Engineer: The target is S-adenosylmethionine decarboxylase proenzyme from Clostridia: MSNSLGRHVLAEIYGCSFEILNNREEVEAIMVNAALEAGAEVREVVFHKFSPQGVSGVVVISESHLAIHTWPELGYAAVDVFTCGDQVNPWDACNYLTEQFKAGHMTATEMKRGLVEDPKEAVNL

The starting design is a 65-residue minibinder: GPMTRQEYIEALADWYAPQFPEGDQEELRRDLRETANAPGVKSDEIPNVTALVFARHLKRWKARQ

Folding the sequences together gives this model.
């Protein structure tokens, strides 16, 4: 079993600026900087603006990622942050995003390590 | 409590798929499930392999601009 199981935070960010959430270049820049603030090295960046509005994207780092989709019409963004190692803090990334999107508040759940083992691969300890 | 592997995979599919138009969601969900359930994929690899599937679908959309 790997002791390097990552931290996985699913965040919902509310009260965001419409103009920021609907601007692909700005969302991309904010997401890349969020990765850097979390201590990550960016490997790949893919962002797309949907018509008539909304941006989706992912920033890929080694064994980690940040993904987002925005609903500018609702002032809402959904964020998925997965990081490995103890030097990368997904909550710092979420806080940075909340500030940069000019959000009113954020709710998030950190997914716990301890996924139930596949019954066919049951382990004796 | 902790999730089963399949519950985790479905939670990720439910998170990623609605970001696409309805007609494309079924293909994305299928790709996510197949990739995450491929032989040799460990539970701690699931977040990254599903993110890569998502990135691949986004690249297809970007290429059609």
């Amino acid at each position: 079993m790997s002791n390097s199981l990552g931290r996985h935070v699913l965040a919902e960010i509310y009260g965001c600026s419409f103009e920021i959430l609907n601007n692909r270049e700005e969302v991309e820049a904010i997401m890349v900087n969020a990765a850097l603030e979390a201590g990550a090295e960016v490997r790949e960046v893919v962002f797309h603006k949907f018509s008539p509005q909304g941006v989706s994207g992912v920033v890929v780092i080694s064994e980690s990622h940040l993904a987002i989709h925005t609903w500018p019409e609702l002032g809402y963004a959904a964020v998925d942050v997965f990081t490995c190692g103890d030097q990368v803090n997904p909550w710092d990334a979420c806080n940075y995003l909340t500030e940069q999107f000019k959000a009113g508040h954020m709710t998030a759940t950190e997914m716990k390590r301890g996924l139930v083992e596949d019954p066919k691969e049951a382990v004796n300890l | 409590g902790p999730m089963t592997r399949q519950e985790y995979i479905e939670a990720l599919a439910d998170w990623y798929a609605p970001q696409f138009p309805e007609g494309d969601q079924e293909e994305l969900r299928r790709d996510l499930r197949e990739t995450a359930n491929a032989p040799g994929v460990k539970s701690d690899e699931i977040p990254n392999v599903t993110a890569l599937v998502f990135a691949r679908h986004l690249k297809r959309w970007k290429a059609r601009q």

How does it sit?

Analyst: The structures and binding effects discussed here are computed, not measured. The binder lays its first and third helices across the target's strands. From helix 1, Tyr8 hydrogen-bonds to target His8, Trp15 rests on target Leu10 and Ala78 through Asp80, and Tyr16 hydrogen-bonds to target His65 and Asp80. Helix 3 runs from target Leu5 and Phe82 across to Val46 and His48. This design is our first reference, which changes only when a variant ranks higher.

Engineer: What does Leu58Tyr do?

Analyst: It is predicted to impair binding. Binder Leu58, in helix 3, fits against target Val46, Phe50, Ser56 and Gly57. A longer aromatic side chain may crowd that patch, though the variant has no reliable pose to confirm this.

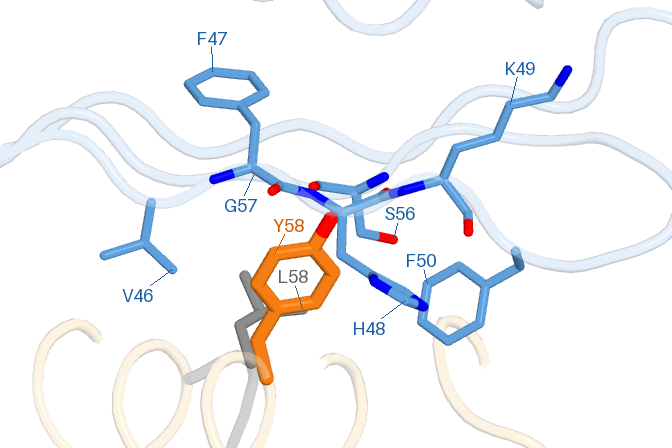
Leu58Tyr is overlaid on the earlier pose near target Val46 and Phe50, with the old side chain gray, the new one orange and target residues blue. Each close-up shows one of several predicted models, with close polar atoms joined by dashes; the text follows the consensus of the predictions, so the two can differ.

Engineer: And Leu12Arg+Lys59Asn?

Analyst: The pair is predicted to impair binding. Binder Leu12 only grazes target His8, while Lys59 forms a salt bridge with target Glu44 and leans on Val46. Losing that charge pair or adding a charge to helix 1 could be responsible, but the new placement is uncertain.

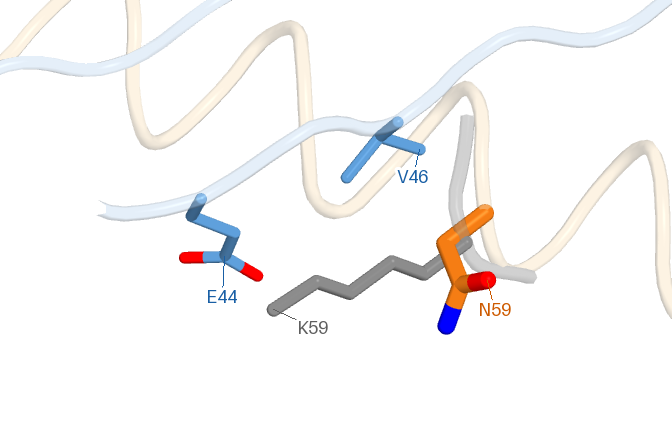
Lys59Asn is overlaid on the earlier pose beside target Glu44 and Val46.

Engineer: What about Trp15Phe?

Analyst: Predicted binding is about the same. The smaller ring keeps target Ala78, Val79 and Asp80, loses Leu10 and gains Ala67 and His69, including a backbone hydrogen bond to the latter. Either aromatic seems able to cover this surface. The reference keeps tryptophan.

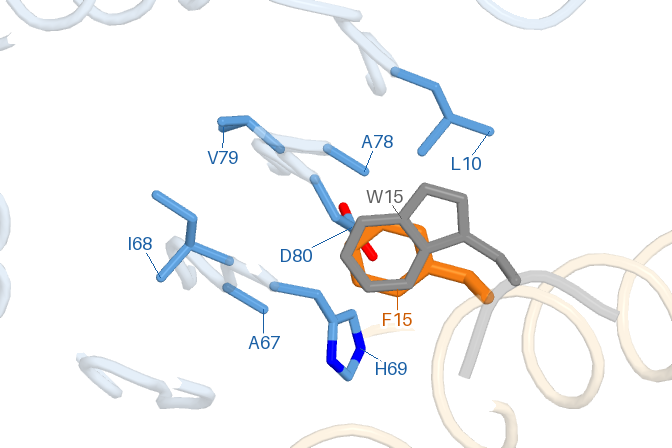
Trp15Phe is shown among target Leu10, Ala67, His69 and Ala78 through Asp80.

Engineer: How does Asp44Tyr fare?

Analyst: It leaves predicted binding essentially unchanged. Both side chains touch target Leu5 from helix 3, which suggests that this contact does not need the negative charge.

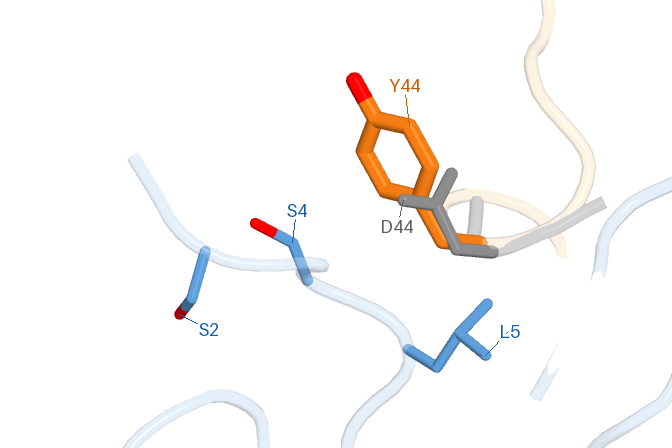
Asp44Tyr appears beside target Ser2, Ser4 and Leu5.

Engineer: What happens with Tyr8His?

Analyst: This replacement is predicted to impair binding. Besides its hydrogen bond to target His8, the binder's tyrosine lies against target Met111 and Leu115. A smaller, more polar ring may struggle to do both jobs, although no dependable pose emerges.

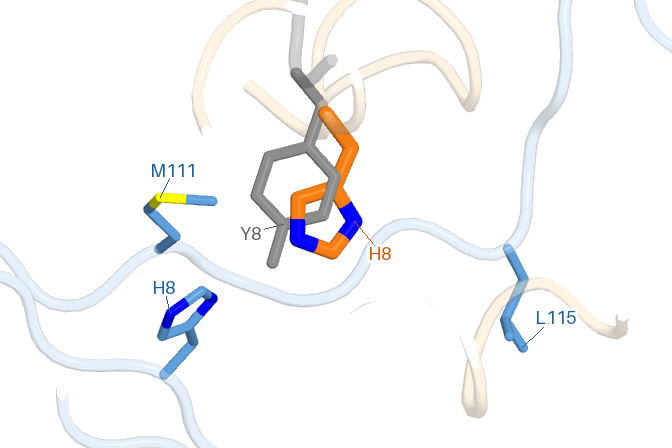
Binder Tyr8His is shown with target His8, Met111 and Leu115.

Engineer: And Met3Leu+Leu58Phe?

Analyst: Together they are predicted to impair binding. Binder Met3, in a loop, just brushes target Gly114 and Leu115, whereas Leu58 is well seated on the strands. That makes phenylalanine the likelier cause, but the effects are not separated and the pose is unresolved.

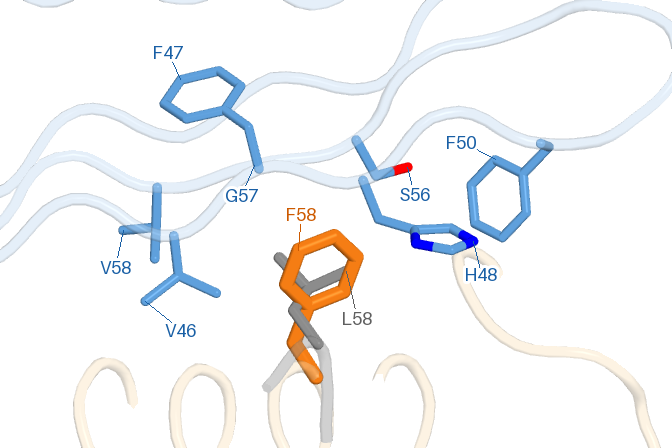
Leu58Phe is shown near target Val46, Phe50, Ser56 and Gly57.

Engineer: What about Asp44Gly+Leu58Phe?

Analyst: This variant is also predicted to impair binding. Glycine removes the side chain touching target Leu5 and may loosen helix 3, on top of any crowding at binder position 58. Its contacts cannot be assigned with confidence.

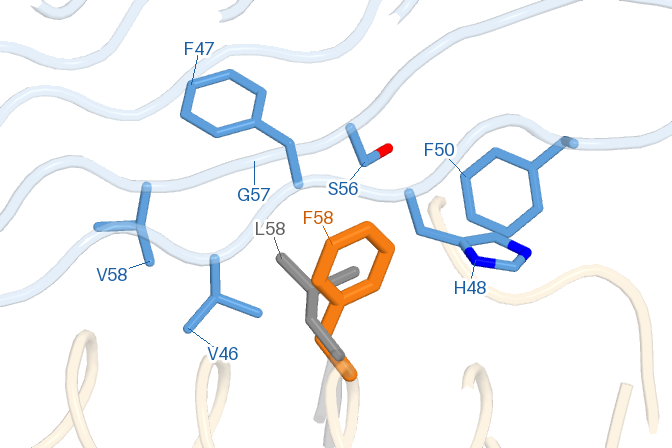
Leu58Phe appears with target Val46, Phe50 and Ser56 through Val58.

Engineer: What does Ala51Glu do?

Analyst: The prediction is impaired binding. Binder Ala51 sits against target His65 in the middle of helix 3's contact face. There may be too little room or water there for a carboxylate, though the variant's position is doubtful.

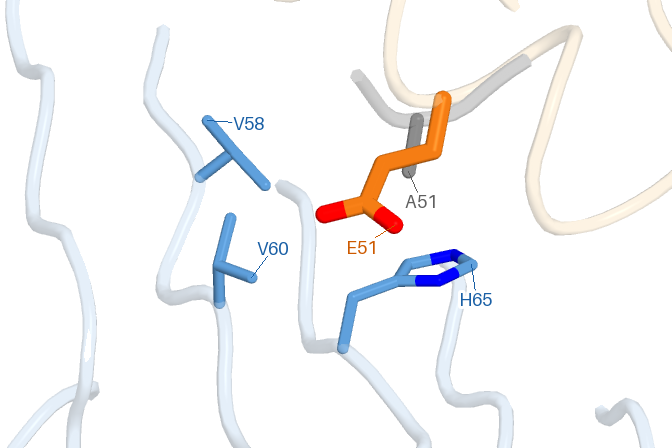
Ala51Glu is shown with target Val58, Val60 and His65.

Engineer: And Tyr8Arg+Pro47Val?

Analyst: These are predicted to impair binding. The binder gives up both the aromatic ring beside target Met111 and the proline resting on target His8 and Phe82. Either loss could matter, and there is no trustworthy pose to distinguish them.

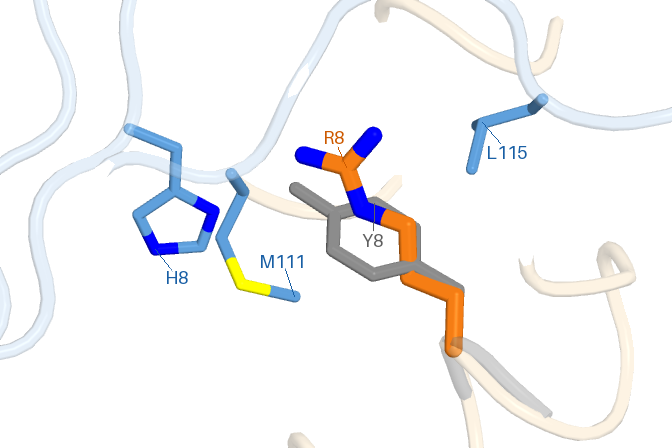
Binder Tyr8Arg is overlaid on the earlier pose near target His8, Met111 and Leu115.

Engineer: How about Asp44Phe+Leu58Phe?

Analyst: The combination is predicted to impair binding. How either ring meets the target, at Leu5 or around Val46, remains unclear. Every variant with an aromatic at binder position 58 ranks lower, suggesting that leucine's shape suits the patch, although phenylalanine never appears alone.

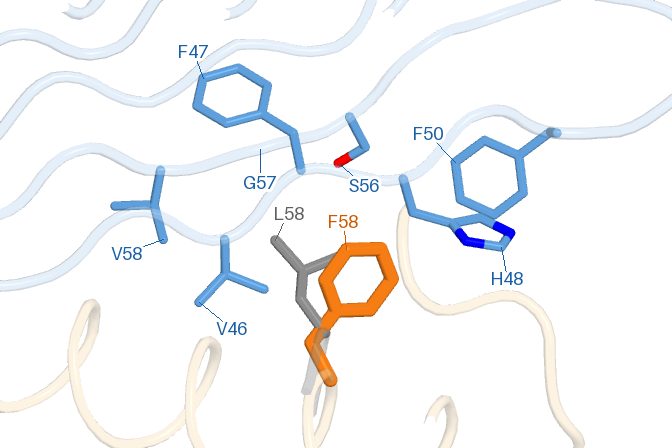
Leu58Phe is drawn beside target Val46, His48, Phe50 and Gly57.

Engineer: What happens with Gln19Arg?

Analyst: It is predicted to improve binding greatly and becomes the reference. In the loop after helix 1, glutamine hydrogen-bonds to target Ser56 and touches His69. Arginine keeps His69, adds target Phe50 and Trp71, and hydrogen-bonds instead to the backbone of target Gln53. Its length and flat, charged tip plausibly suit these aromatic rings. Nearby, binder Trp15 and the Tyr16 backbone gain contacts with target His69, and binder Pro18 meets Trp71.

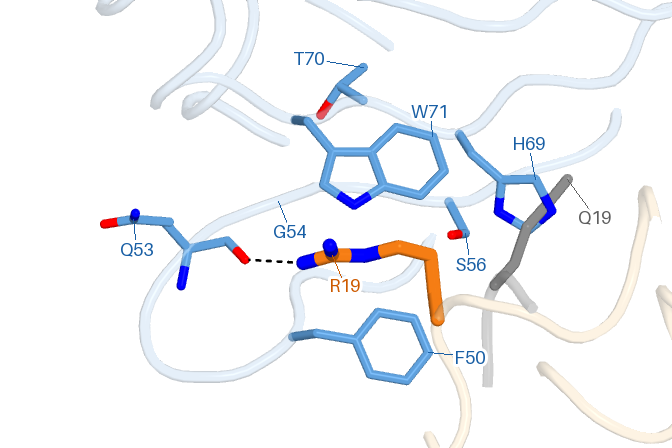
Gln19Arg is shown among target Phe50, Gln53, Ser56, His69 and Trp71.

Engineer: And Leu12Tyr on that reference?

Analyst: It is predicted to impair binding. Tyrosine keeps leucine's contact with target His8 and adds a hydrogen bond to it, while binder Arg19 gains one to the target Thr70 backbone. However, binder Trp15 loses target Leu10, and both Arg19 and the Tyr16 backbone lose target His69. The larger ring seems to unsettle its neighbours.

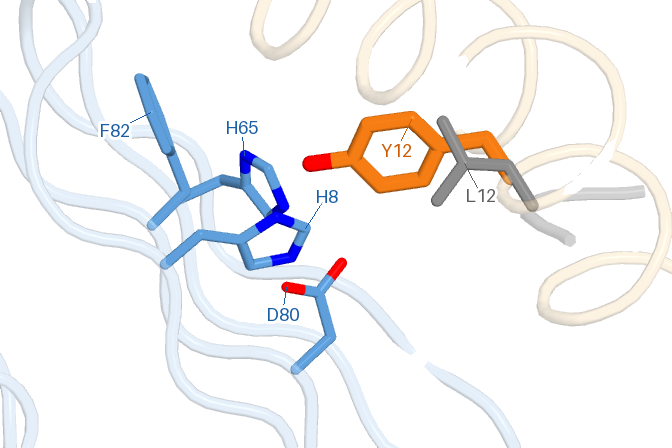
Leu12Tyr appears with target His8, His65, Asp80 and Phe82.

Engineer: What about Arg19Glu?

Analyst: That is predicted to impair binding severely. Glutamate still touches target Phe50 and His69 but loses Trp71 and the Gln53 backbone bond. Binder Tyr16, Pro18 and Leu58 also shed contacts. A shorter, negative side chain cannot donate hydrogen bonds as arginine does, and target Glu73 may repel it.

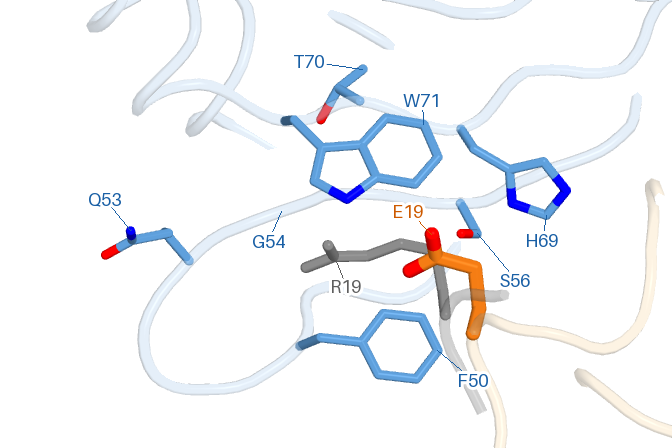
Arg19Glu is shown near target Phe50, Gln53, His69 and Trp71.

Engineer: How does Tyr16Ser+Trp61Arg fare?

Analyst: The pair is predicted to improve binding, and both join Arg19 in the reference. Ser16 keeps the backbone bond to target His69 but gives up tyrosine's bonds to His65 and Asp80. Arg61 touches target His48, as tryptophan does. Binder Arg19 gains a salt bridge with target Glu73 and a bond to the Thr70 backbone, and binder Phe54 reaches target Ala67. Meanwhile, binder Asn48 loses its hydrogen bonds and Leu58 loses target Phe50. The binder may be settling closer around Arg19, but this variant alone cannot credit either replacement.

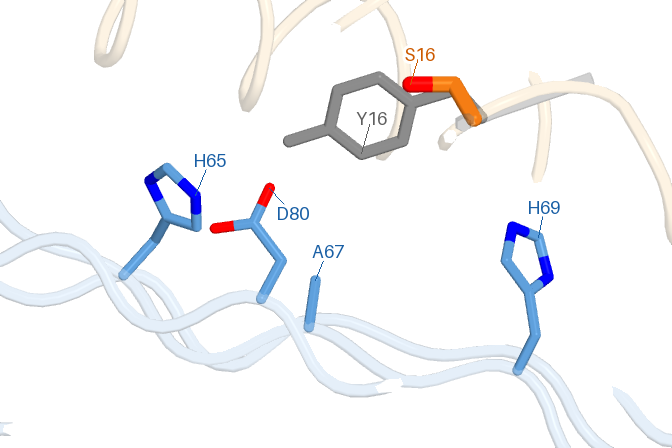
Tyr16Ser is shown with target His65, Ala67, His69 and Asp80.

Engineer: And Ser16Tyr, keeping Arg61?

Analyst: Restoring tyrosine is predicted to impair binding. Its hydrogen bond to target His65 returns, binder Asn48 regains the target Glu63 backbone, and binder Arg61 reaches target Phe50. Those gains do not explain the result, but the comparison does show that serine is favored in this background.

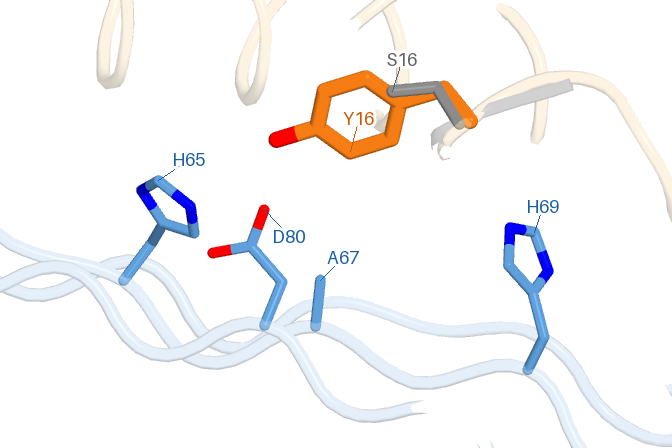
Ser16Tyr appears beside target His65, Ala67, His69 and Asp80.

Engineer: What does Lys62Ala do?

Analyst: Predicted binding holds about steady. Lysine, late in helix 3, hydrogen-bonds to the target Phe47 backbone and lies against His48, while alanine only skims His48. These contacts appear dispensable, perhaps because water competes for them. The reference keeps lysine.

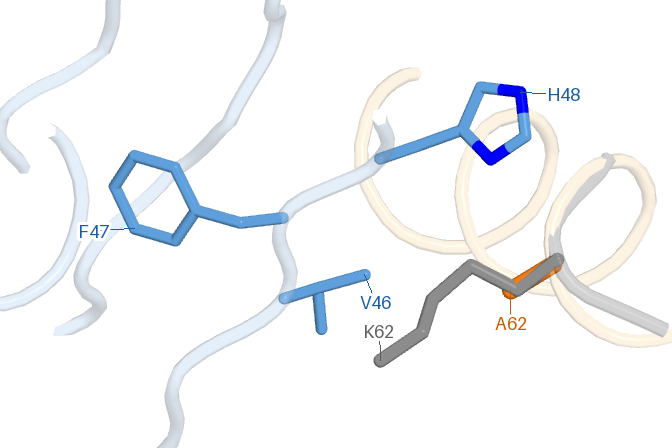
Lys62Ala is shown with target Val46, Phe47 and His48.

Engineer: Which design ranks highest overall?

Analyst: The one carrying Tyr16Ser+Gln19Arg+Trp61Arg, which has a confidently modelled interface and is predicted to bind far better than the start: GPMTRQEYIEALADWSAPRFPEGDQEELRRDLRETANAPGVKSDEIPNVTALVFARHLKRRKARQ

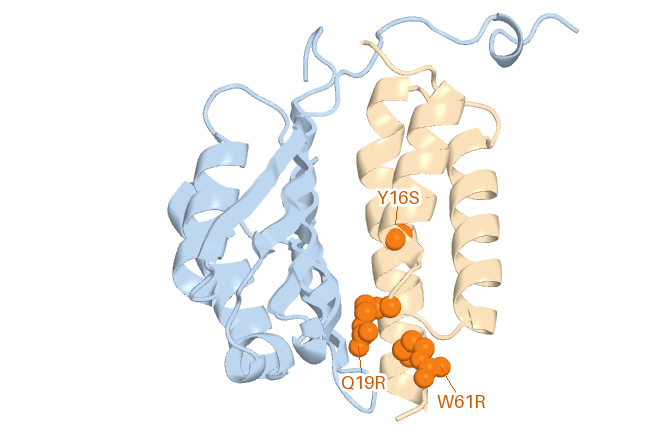
The final complex shows the target in pale blue and the binder in pale orange, with side chains that differ from the start as orange spheres.

Engineer: What does this target want from a binder?

Analyst: Above all, the predictions favor arginine at binder position 19, lying against target Phe50, His69 and Trp71 and pairing with Glu73. On helix 1, they favor tyrosine at 8, an aromatic at 15 to cover the strands and, at least alongside Arg61, a small serine at 16. On helix 3, they favor compact alanine at 51 and leucine at 58. Binder Pro47 and the salt bridge from Lys59 to target Glu44 seem worth keeping, though that evidence comes from paired replacements. Binder positions 44 and 62 appear more tolerant.

The predictions argue against acidic side chains at binder positions 19 and 51, aromatics at 58, histidine at 8 and tyrosine at 12. They also caution against judging a replacement by an added hydrogen bond, since tyrosine makes one at both 12 and 16 yet ranks lower.